A nanobody against a bacterial cysteine-rich CPCC domain-containing protein

The surface covered by this nanobody, on a bacterial cysteine-rich CPCC domain-containing protein, consisted of the end of a helix, the long loop following it, and neighbouring strands and loops. It presented a mixture of acidic side chains, hydrophobic groups and exposed backbone.

The target sequence was: MAVDASLHACPCCGKRTLPERGHYDICDNCDWEDDPSQESSPDRGGGANVVSLEEARKNYAKYGVSDPVDCTR

The starting nanobody was: QLQLVESGGGLVQAGGSLRLSCTASGSTKHMGWFRQGPGKEREFVASIKVNNGNTYYVDSVKGRFTISRDNAKNTLYLQMNSLKSEDTAVYYCAAISPYDRRGFAHWGKGTRVTVSS

Here is the predicted structure of the unmutated complex.
Amino acid sequence: MAVDASLHACPCCGKRTLPERGHYDICDNCDWEDDPSQESSPDRGGGANVVSLEEARKNYAKYGVSDPVDCTR
Amino acid sequence: QLQLVESGGGLVQAGGSLRLSCTASGSTKHMGWFRQGPGKEREFVASIKVNNGNTYYVDSVKGRFTISRDNAKNTLYLQMNSLKSEDTAVYYCAAISPYDRRGFAHWGKGTRVTVSS
Repeated sequence: MAVDASLHACPCCGKRTLPERGHYDICDNCDWEDDPSQESSPDRGGGANVVSLEEARKNYAKYGVSDPVDCTR
Repeated sequence: QLQLVESGGGLVQAGGSLRLSCTASGSTKHMGWFRQGPGKEREFVASIKVNNGNTYYVDSVKGRFTISRDNAKNTLYLQMNSLKSEDTAVYYCAAISPYDRRGFAHWGKGTRVTVSS
């Protein structure tokens, strides 16, 4: 998809992938679910994403995704 | 459901090379390799993003391993050069499908790589 001026940057990876901010849309680039409570409190997990936004940003840099671990084991 | 089948593992002398393959039965958006050495936790090795080809590597394999993908065959590769004894592990192909929400949810059965000195 070409960059669309109406798309919004993902809080995790920075790519313009979100149709709206804070609406729980899932980023097509890094798979972060845009939970506004986790954006407001970036050190907190347990929202729409198990990992916090801070952790997700570190994961993206290392693995290319916000959370590489499937919790089901 | 998405199935992943690895191949290409075996016994190789240190300094040698192997190429692993993994064929996926369905759509993926991220694919990668993980490994588990004897008595160790499973660890990330490399991944590739299907739609743009971006790659990611754990530091210990940078410059020695190359991940790639053949889109037409839906097949993931790991070219492993300059192999060391610490690379000995079961190597797992893993994937995130377009419908997954919680990381790498699809795993192969693994292929064993043994590096002898």

All structures and binding outcomes here were computed predictions, and none was measured. Residues are numbered sequentially along each chain, without an antibody numbering scheme. Each step made one mutation in the best design so far, beginning with a nanobody that could not be placed reliably on the target.

The first step was Tyr56Arg, at the end of the binder's CDR2, the second of its three variable loops. Predicted affinity was lower than that of the starting design. Neither version settled into a dependable position on the target, so there were no contacts to explain the difference. Tyr56 stayed.

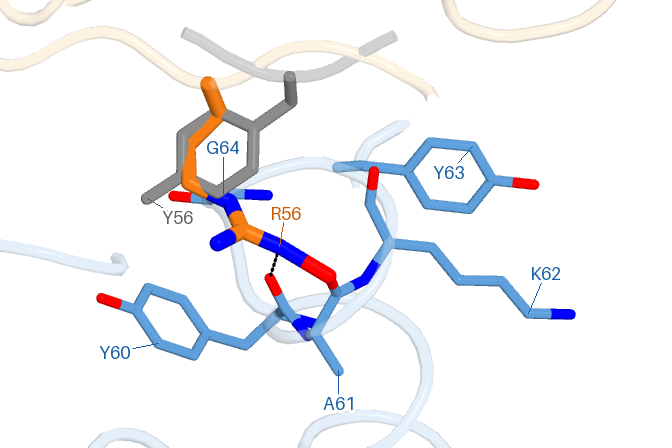
Tyr56Arg is shown with the old side chain in gray, the new one in orange, and target residues Tyr60 to Gly64 in blue. Only one of the repeated predictions is pictured each time, with dashes for its possible hydrogen bonds; the description keeps to bonds found in a majority of the models.

Next came His30Leu, in CDR1, and the modelled interaction gained a great deal of strength. The binder now took up a well-defined position, with Leu30 resting against target Gly64 and Val65, just past the helix. Glycine and valine offer no polar side chain to a histidine, so a hydrophobic leucine probably suited this patch better. The mutation was carried forward.

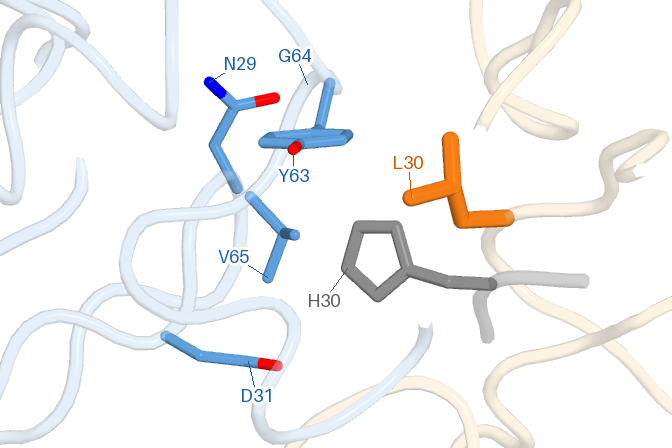
His30Leu is shown with target Asn29, Asp31, Tyr63, Gly64 and Val65.

Lys29Arg, at the adjacent binder position, was predicted to be detrimental. Both lysine and arginine formed a salt bridge with target Asp31. Elsewhere, however, binder Arg42 lost its packing against target Thr72, and binder Phe104 lost its backbone hydrogen bond with target Pro68. Accommodating the broader arginine may have shifted the whole binder. Lys29 was retained.

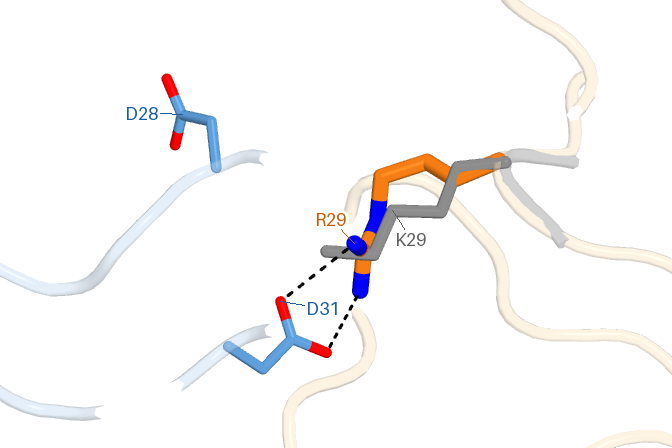
Lys29Arg is shown beside target Asp28 and Asp31.

Pro98Ile, in CDR3, gave lower predicted affinity than the best design so far. Neither residue made lasting contact with the target, but binder Trp107 no longer lay against target Cys71. Proline restricts the backbone and may have helped to shape the loop, so its removal could have acted at a distance. Pro98 stayed.

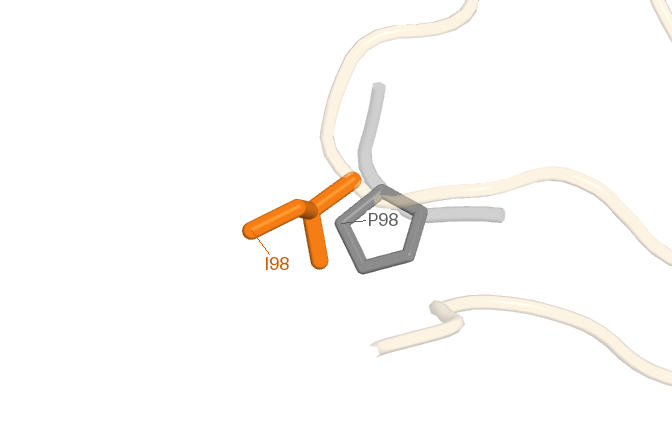
Pro98Ile is shown with no target residue close enough to draw.

With Arg102Thr, also in CDR3, the modelled interaction lost strength. Arginine had only grazed target Val69, and threonine brushed Asp67, Val69 and Asp70 just as lightly. These contacts explained little, although losing a positive charge near an acidic loop might have mattered. The mutation was dropped.

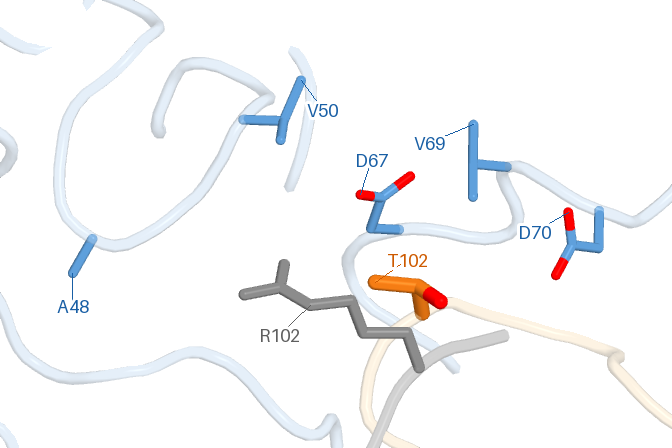
Arg102Thr is shown with target Ala48, Val50, Asp67, Val69 and Asp70.

For Ser47Met, in the binder strand leading into CDR2, the computed verdict was strongly detrimental. Serine had made a hydrogen bond to the backbone of target Tyr63, whereas the methionine variant had no reliable placement. Methionine is longer and lacks a hydroxyl, so it probably removed that bond while crowding the helix end. Ser47 was kept.

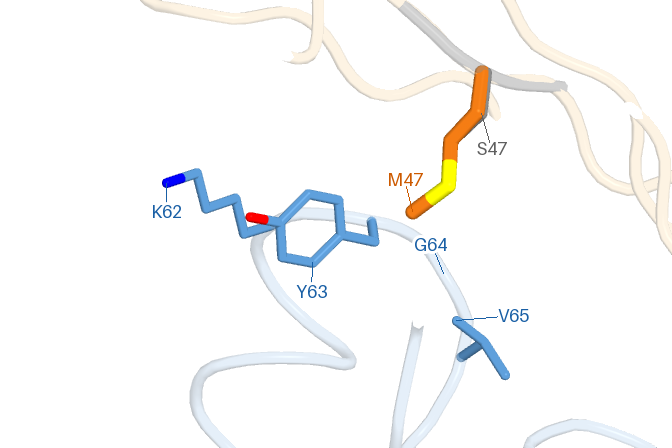
Ser47Met is laid onto the earlier design's pose, beside target Lys62 to Val65.

Met31Glu, at the end of CDR1, had far lower predicted affinity. Neither side chain engaged the target consistently, yet packing disappeared between binder Arg42 and target Thr72, and between binder Trp107 and target Cys71. This methionine usually points into a nanobody's core, where a charge could disturb the fold that supports the interface. Met31 remained.

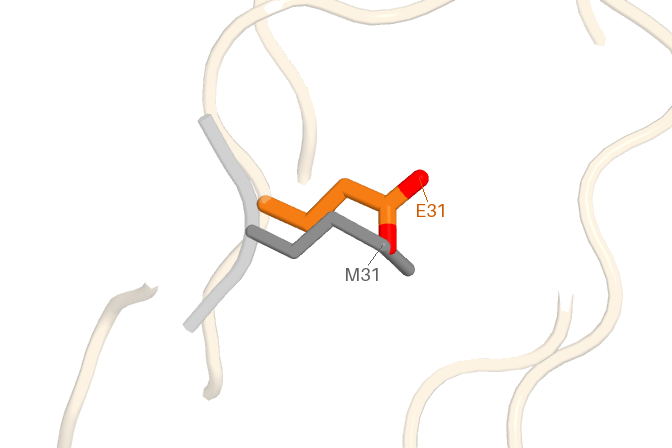
Met31Glu is shown with no target residue within drawing range.

Tyr56His returned to the end of CDR2, and the predicted interaction weakened. Tyrosine had lain against target Lys62, Tyr63 and Gly64. Histidine covered Tyr60, Tyr63 and Gly64 and hydrogen-bonded to the Tyr60 backbone. Binder Lys49 also traded its bond to the backbone of target Gly64 for one to that of Asp28, and binder Gly103 gained a backbone bond with target Asp67. The new bonds apparently did not make up for the smaller ring and the rearrangement, and tyrosine stayed.

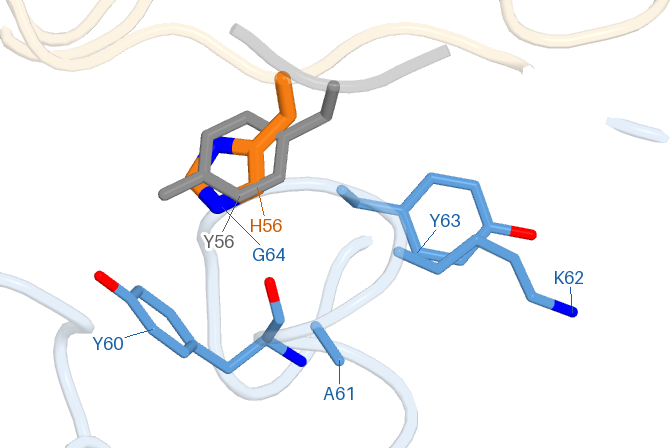
Tyr56His is shown with target Tyr60 to Gly64.

Phe104Tyr, in CDR3, was computed to be highly detrimental. Phe104 had pressed against target Pro68 and shared a backbone-to-backbone hydrogen bond with it. With tyrosine, the binder's position became uncertain. The only chemical addition was a hydroxyl, which may have lacked either room or a polar partner. Phenylalanine was retained.

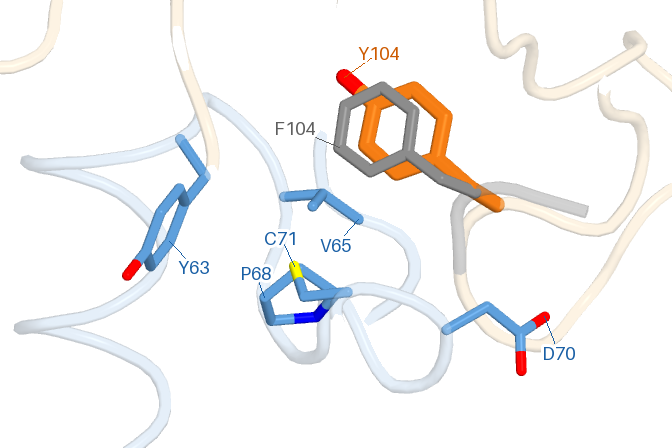
Phe104Tyr is shown with target Tyr63, Val65, Pro68, Asp70 and Cys71.

Tyr56Trp gave higher predicted affinity than the best design so far. Tryptophan preserved the packing on target Lys62, Tyr63 and Gly64, extended it to Tyr60, and hydrogen-bonded to the Tyr60 backbone. Histidine had made such a bond without benefit, so the advantage probably depended on the large indole ring spanning the helix end. Trp56 was carried forward with Leu30.

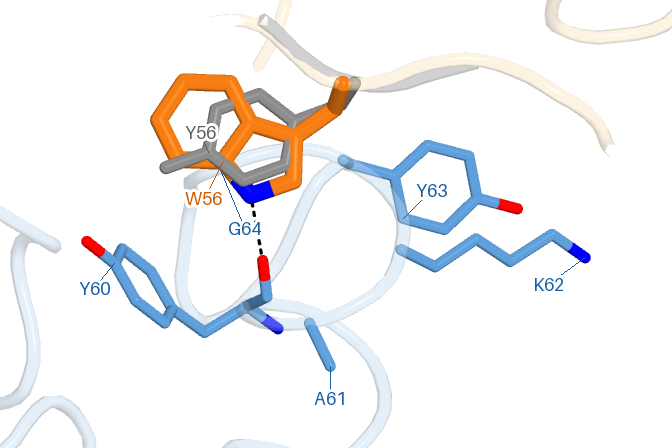
Tyr56Trp is shown with target Tyr60 to Gly64.

With Ser47Glu, the modelled interaction lost much of its strength. Serine had bonded to the backbone of target Tyr63, but the variant could not be positioned with any certainty. A charged glutamate cannot donate a hydrogen bond to a backbone carbonyl. Together with the methionine result, this suggested a need for a small donor, and Ser47 stayed.

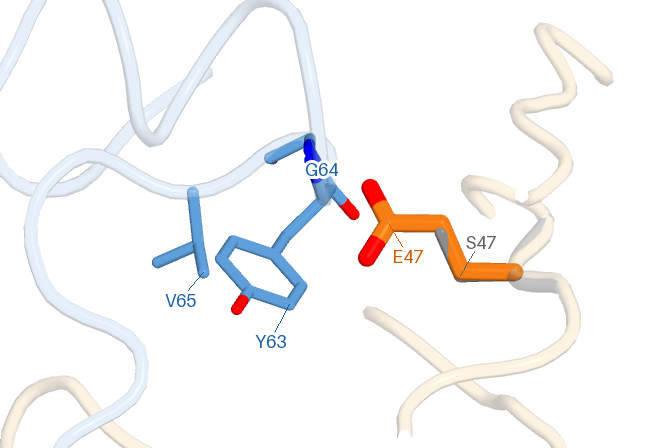
Ser47Glu is laid onto the earlier design's pose, beside target Tyr63, Gly64 and Val65.

Lys49Glu, in CDR2, was predicted to be strongly detrimental. Lysine had donated hydrogen bonds to the backbone of target Asn29 and Gly64, bridging two loops, while glutamate scarcely reached Asn29. The reversal removed the donor and probably also brought repulsion from nearby acidic target residues. Lys49 was kept.

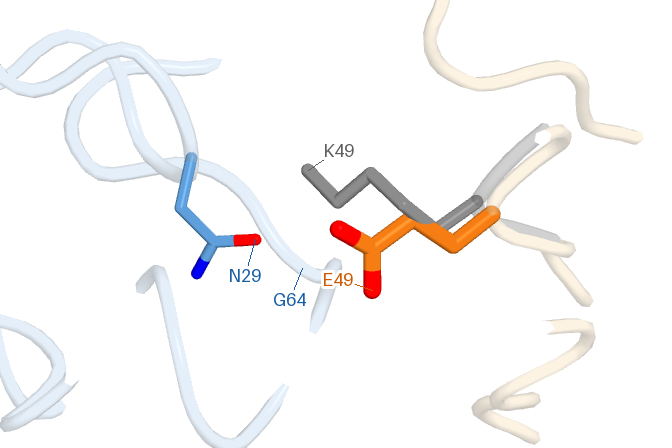
Lys49Glu is shown with target Asn29 and Gly64.

Asp100Arg, a charge reversal in CDR3, left predicted affinity about the same. Aspartate had just skimmed target Asp31, and arginine found no regular partner. Binder Arg102 gained a hydrogen bond and packing with target Thr72, and binder Ala105 settled against target Asp70, but these additions brought no clear benefit. The best design so far kept Asp100.

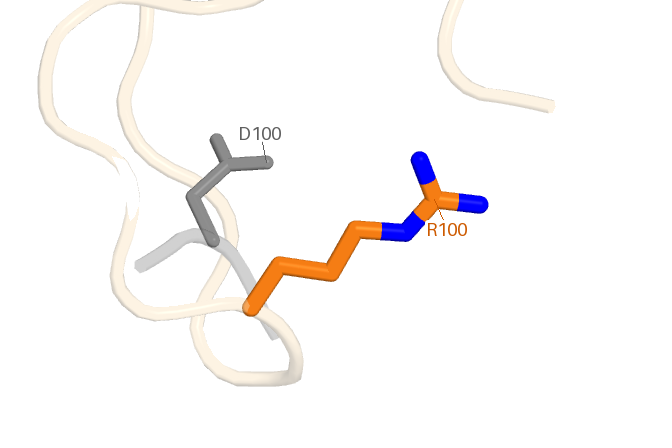
Asp100Arg is shown with no target residue near enough to include.

Trp56Met greatly weakened the modelled interaction. Tryptophan had bonded to the backbone of target Tyr60 and covered Tyr60, Lys62, Tyr63 and Gly64, whereas methionine left the binder without a trustworthy pose. Methionine is hydrophobic but flexible, with no ring or side-chain donor, so hydrophobicity alone seemed insufficient. Trp56 remained.

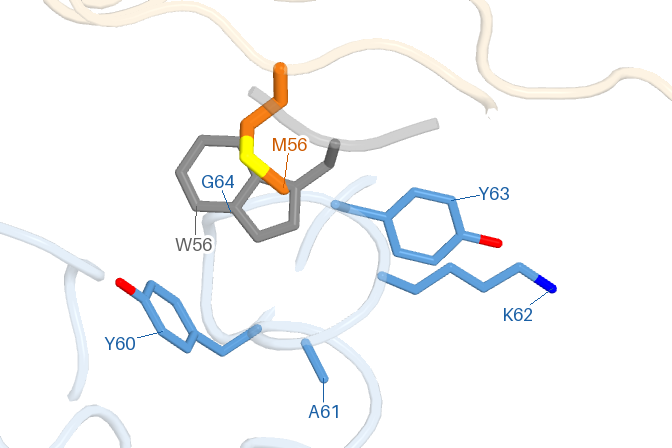
Trp56Met is shown with target Tyr60 to Gly64.

For Trp56Ser, the computed verdict was also highly detrimental. Tryptophan's broad contact with the helix end gave way to an uncertain placement of the whole binder. Serine can donate a hydrogen bond, but it was probably too short to reach the same backbone or cover that surface. The mutation was discarded.

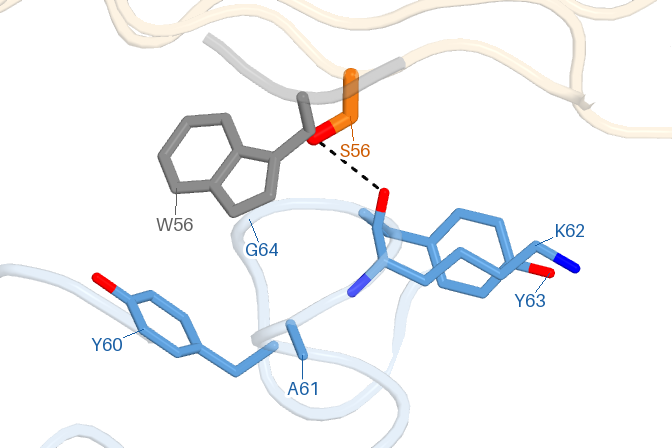
Trp56Ser is shown with target Tyr60 to Gly64.

Ala105Ser, near the end of CDR3, raised predicted affinity. Neither residue held a persistent contact with the target. Elsewhere, binder Lys29 and Arg101 gained hydrogen bonds to the backbone of target Asp28 and Asp31, respectively, and binder Leu30 renewed its packing against target Gly64. Serine may have adjusted the loop and with it the seating of the binder, though the contacts did not show how. Ser105 was carried forward.

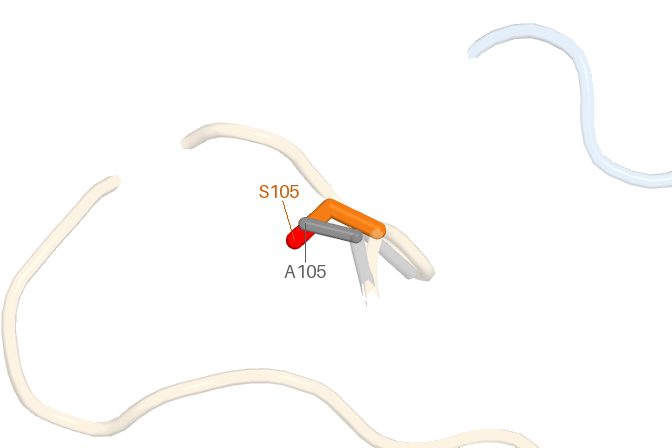
Ala105Ser is shown with no target residue close enough to draw.

With Gly103Leu, in the same loop, the predicted interaction became much weaker. Glycine had sat in glancing contact with target Asp67, Pro68 and Val69, and the leucine variant had no dependable placement. Leucine may have collided with that target loop, or prevented a backbone shape that glycine allowed. Gly103 stayed.

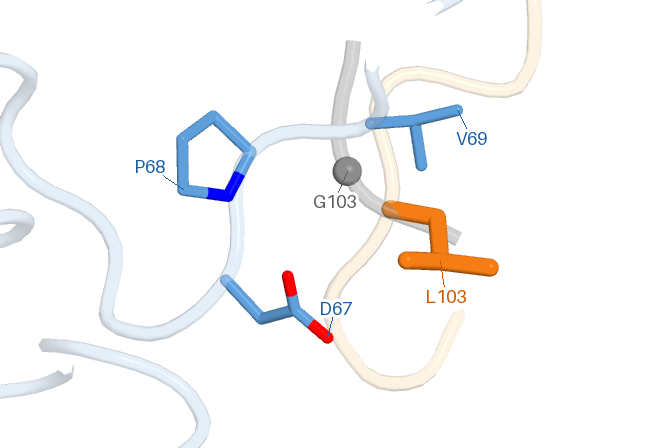
Gly103Leu is shown with target Asp67, Pro68 and Val69.

Trp56Tyr restored the original residue at the end of CDR2, and predicted affinity was far lower. Tyrosine still lay against target Lys62, Tyr63 and Gly64, but lacked tryptophan's packing on Tyr60 and Ala61 and its bond to the Tyr60 backbone. The preference for the larger ring therefore held with Ser105 present, and Trp56 was retained.

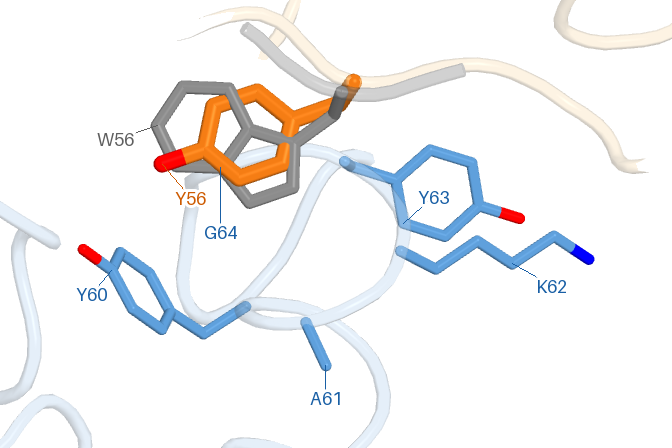
Trp56Tyr is shown with target Tyr60 to Gly64.

The best design overall was His30Leu+Tyr56Trp+Ala105Ser. It was predicted to bind far better than the starting nanobody, and its interface was modelled with confidence.

Its sequence was: QLQLVESGGGLVQAGGSLRLSCTASGSTKLMGWFRQGPGKEREFVASIKVNNGNTWYVDSVKGRFTISRDNAKNTLYLQMNSLKSEDTAVYYCAAISPYDRRGFSHWGKGTRVTVSS

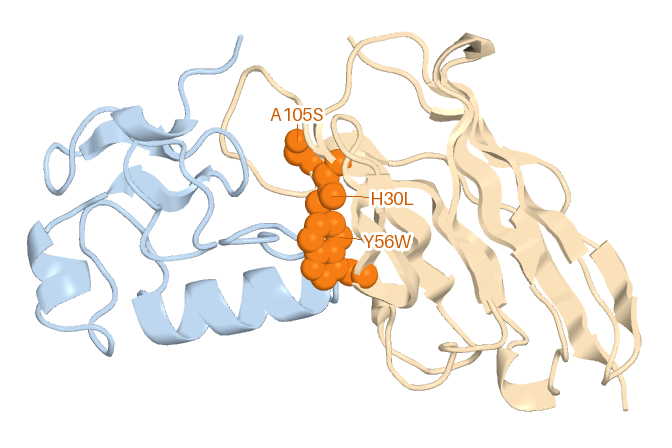
The whole final complex is shown with the target in pale blue, the binder in pale orange, and the side chains of His30Leu+Tyr56Trp+Ala105Ser as orange spheres.

Taken together, the predictions favored a binder that fitted closely around the target's helix end and offered hydrogen bonds to its backbone. Binder position 30 did better with a hydrophobic leucine against target Gly64 and Val65. Position 56 did best with tryptophan, a broad ring carrying a donor, across target Tyr60 to Gly64. Position 47 favored a small hydroxyl-bearing residue for the backbone of target Tyr63, and position 49 a long, positive donor for the backbone of target Asn29 and Gly64.

The target's acidic patch was met by positive side chains, with binder Lys29, preferred over arginine, forming salt bridges to target Asp28 and Asp31, and binder Arg101 to target Glu33. On the long loop, binder Phe104 held target Pro68 and joined binder Phe34 and Trp107 around target Cys71, whose backbone bonded to binder Arg42. Binder Phe44 and Ile96 covered target Tyr63 and Val65, respectively. Of these binder residues, only Lys29 and Phe104 were varied, so the roles of the others rested on the modelled structure alone.

The predictions argued against bulk at binder positions 47 and 103, negative charge at 31 and 49, a hydroxyl on the ring at 104, and smaller side chains at 56. They also favored keeping binder Met31, Pro98, Arg102 and Ser105, which made little or no contact with the target but may have supported the residues that did.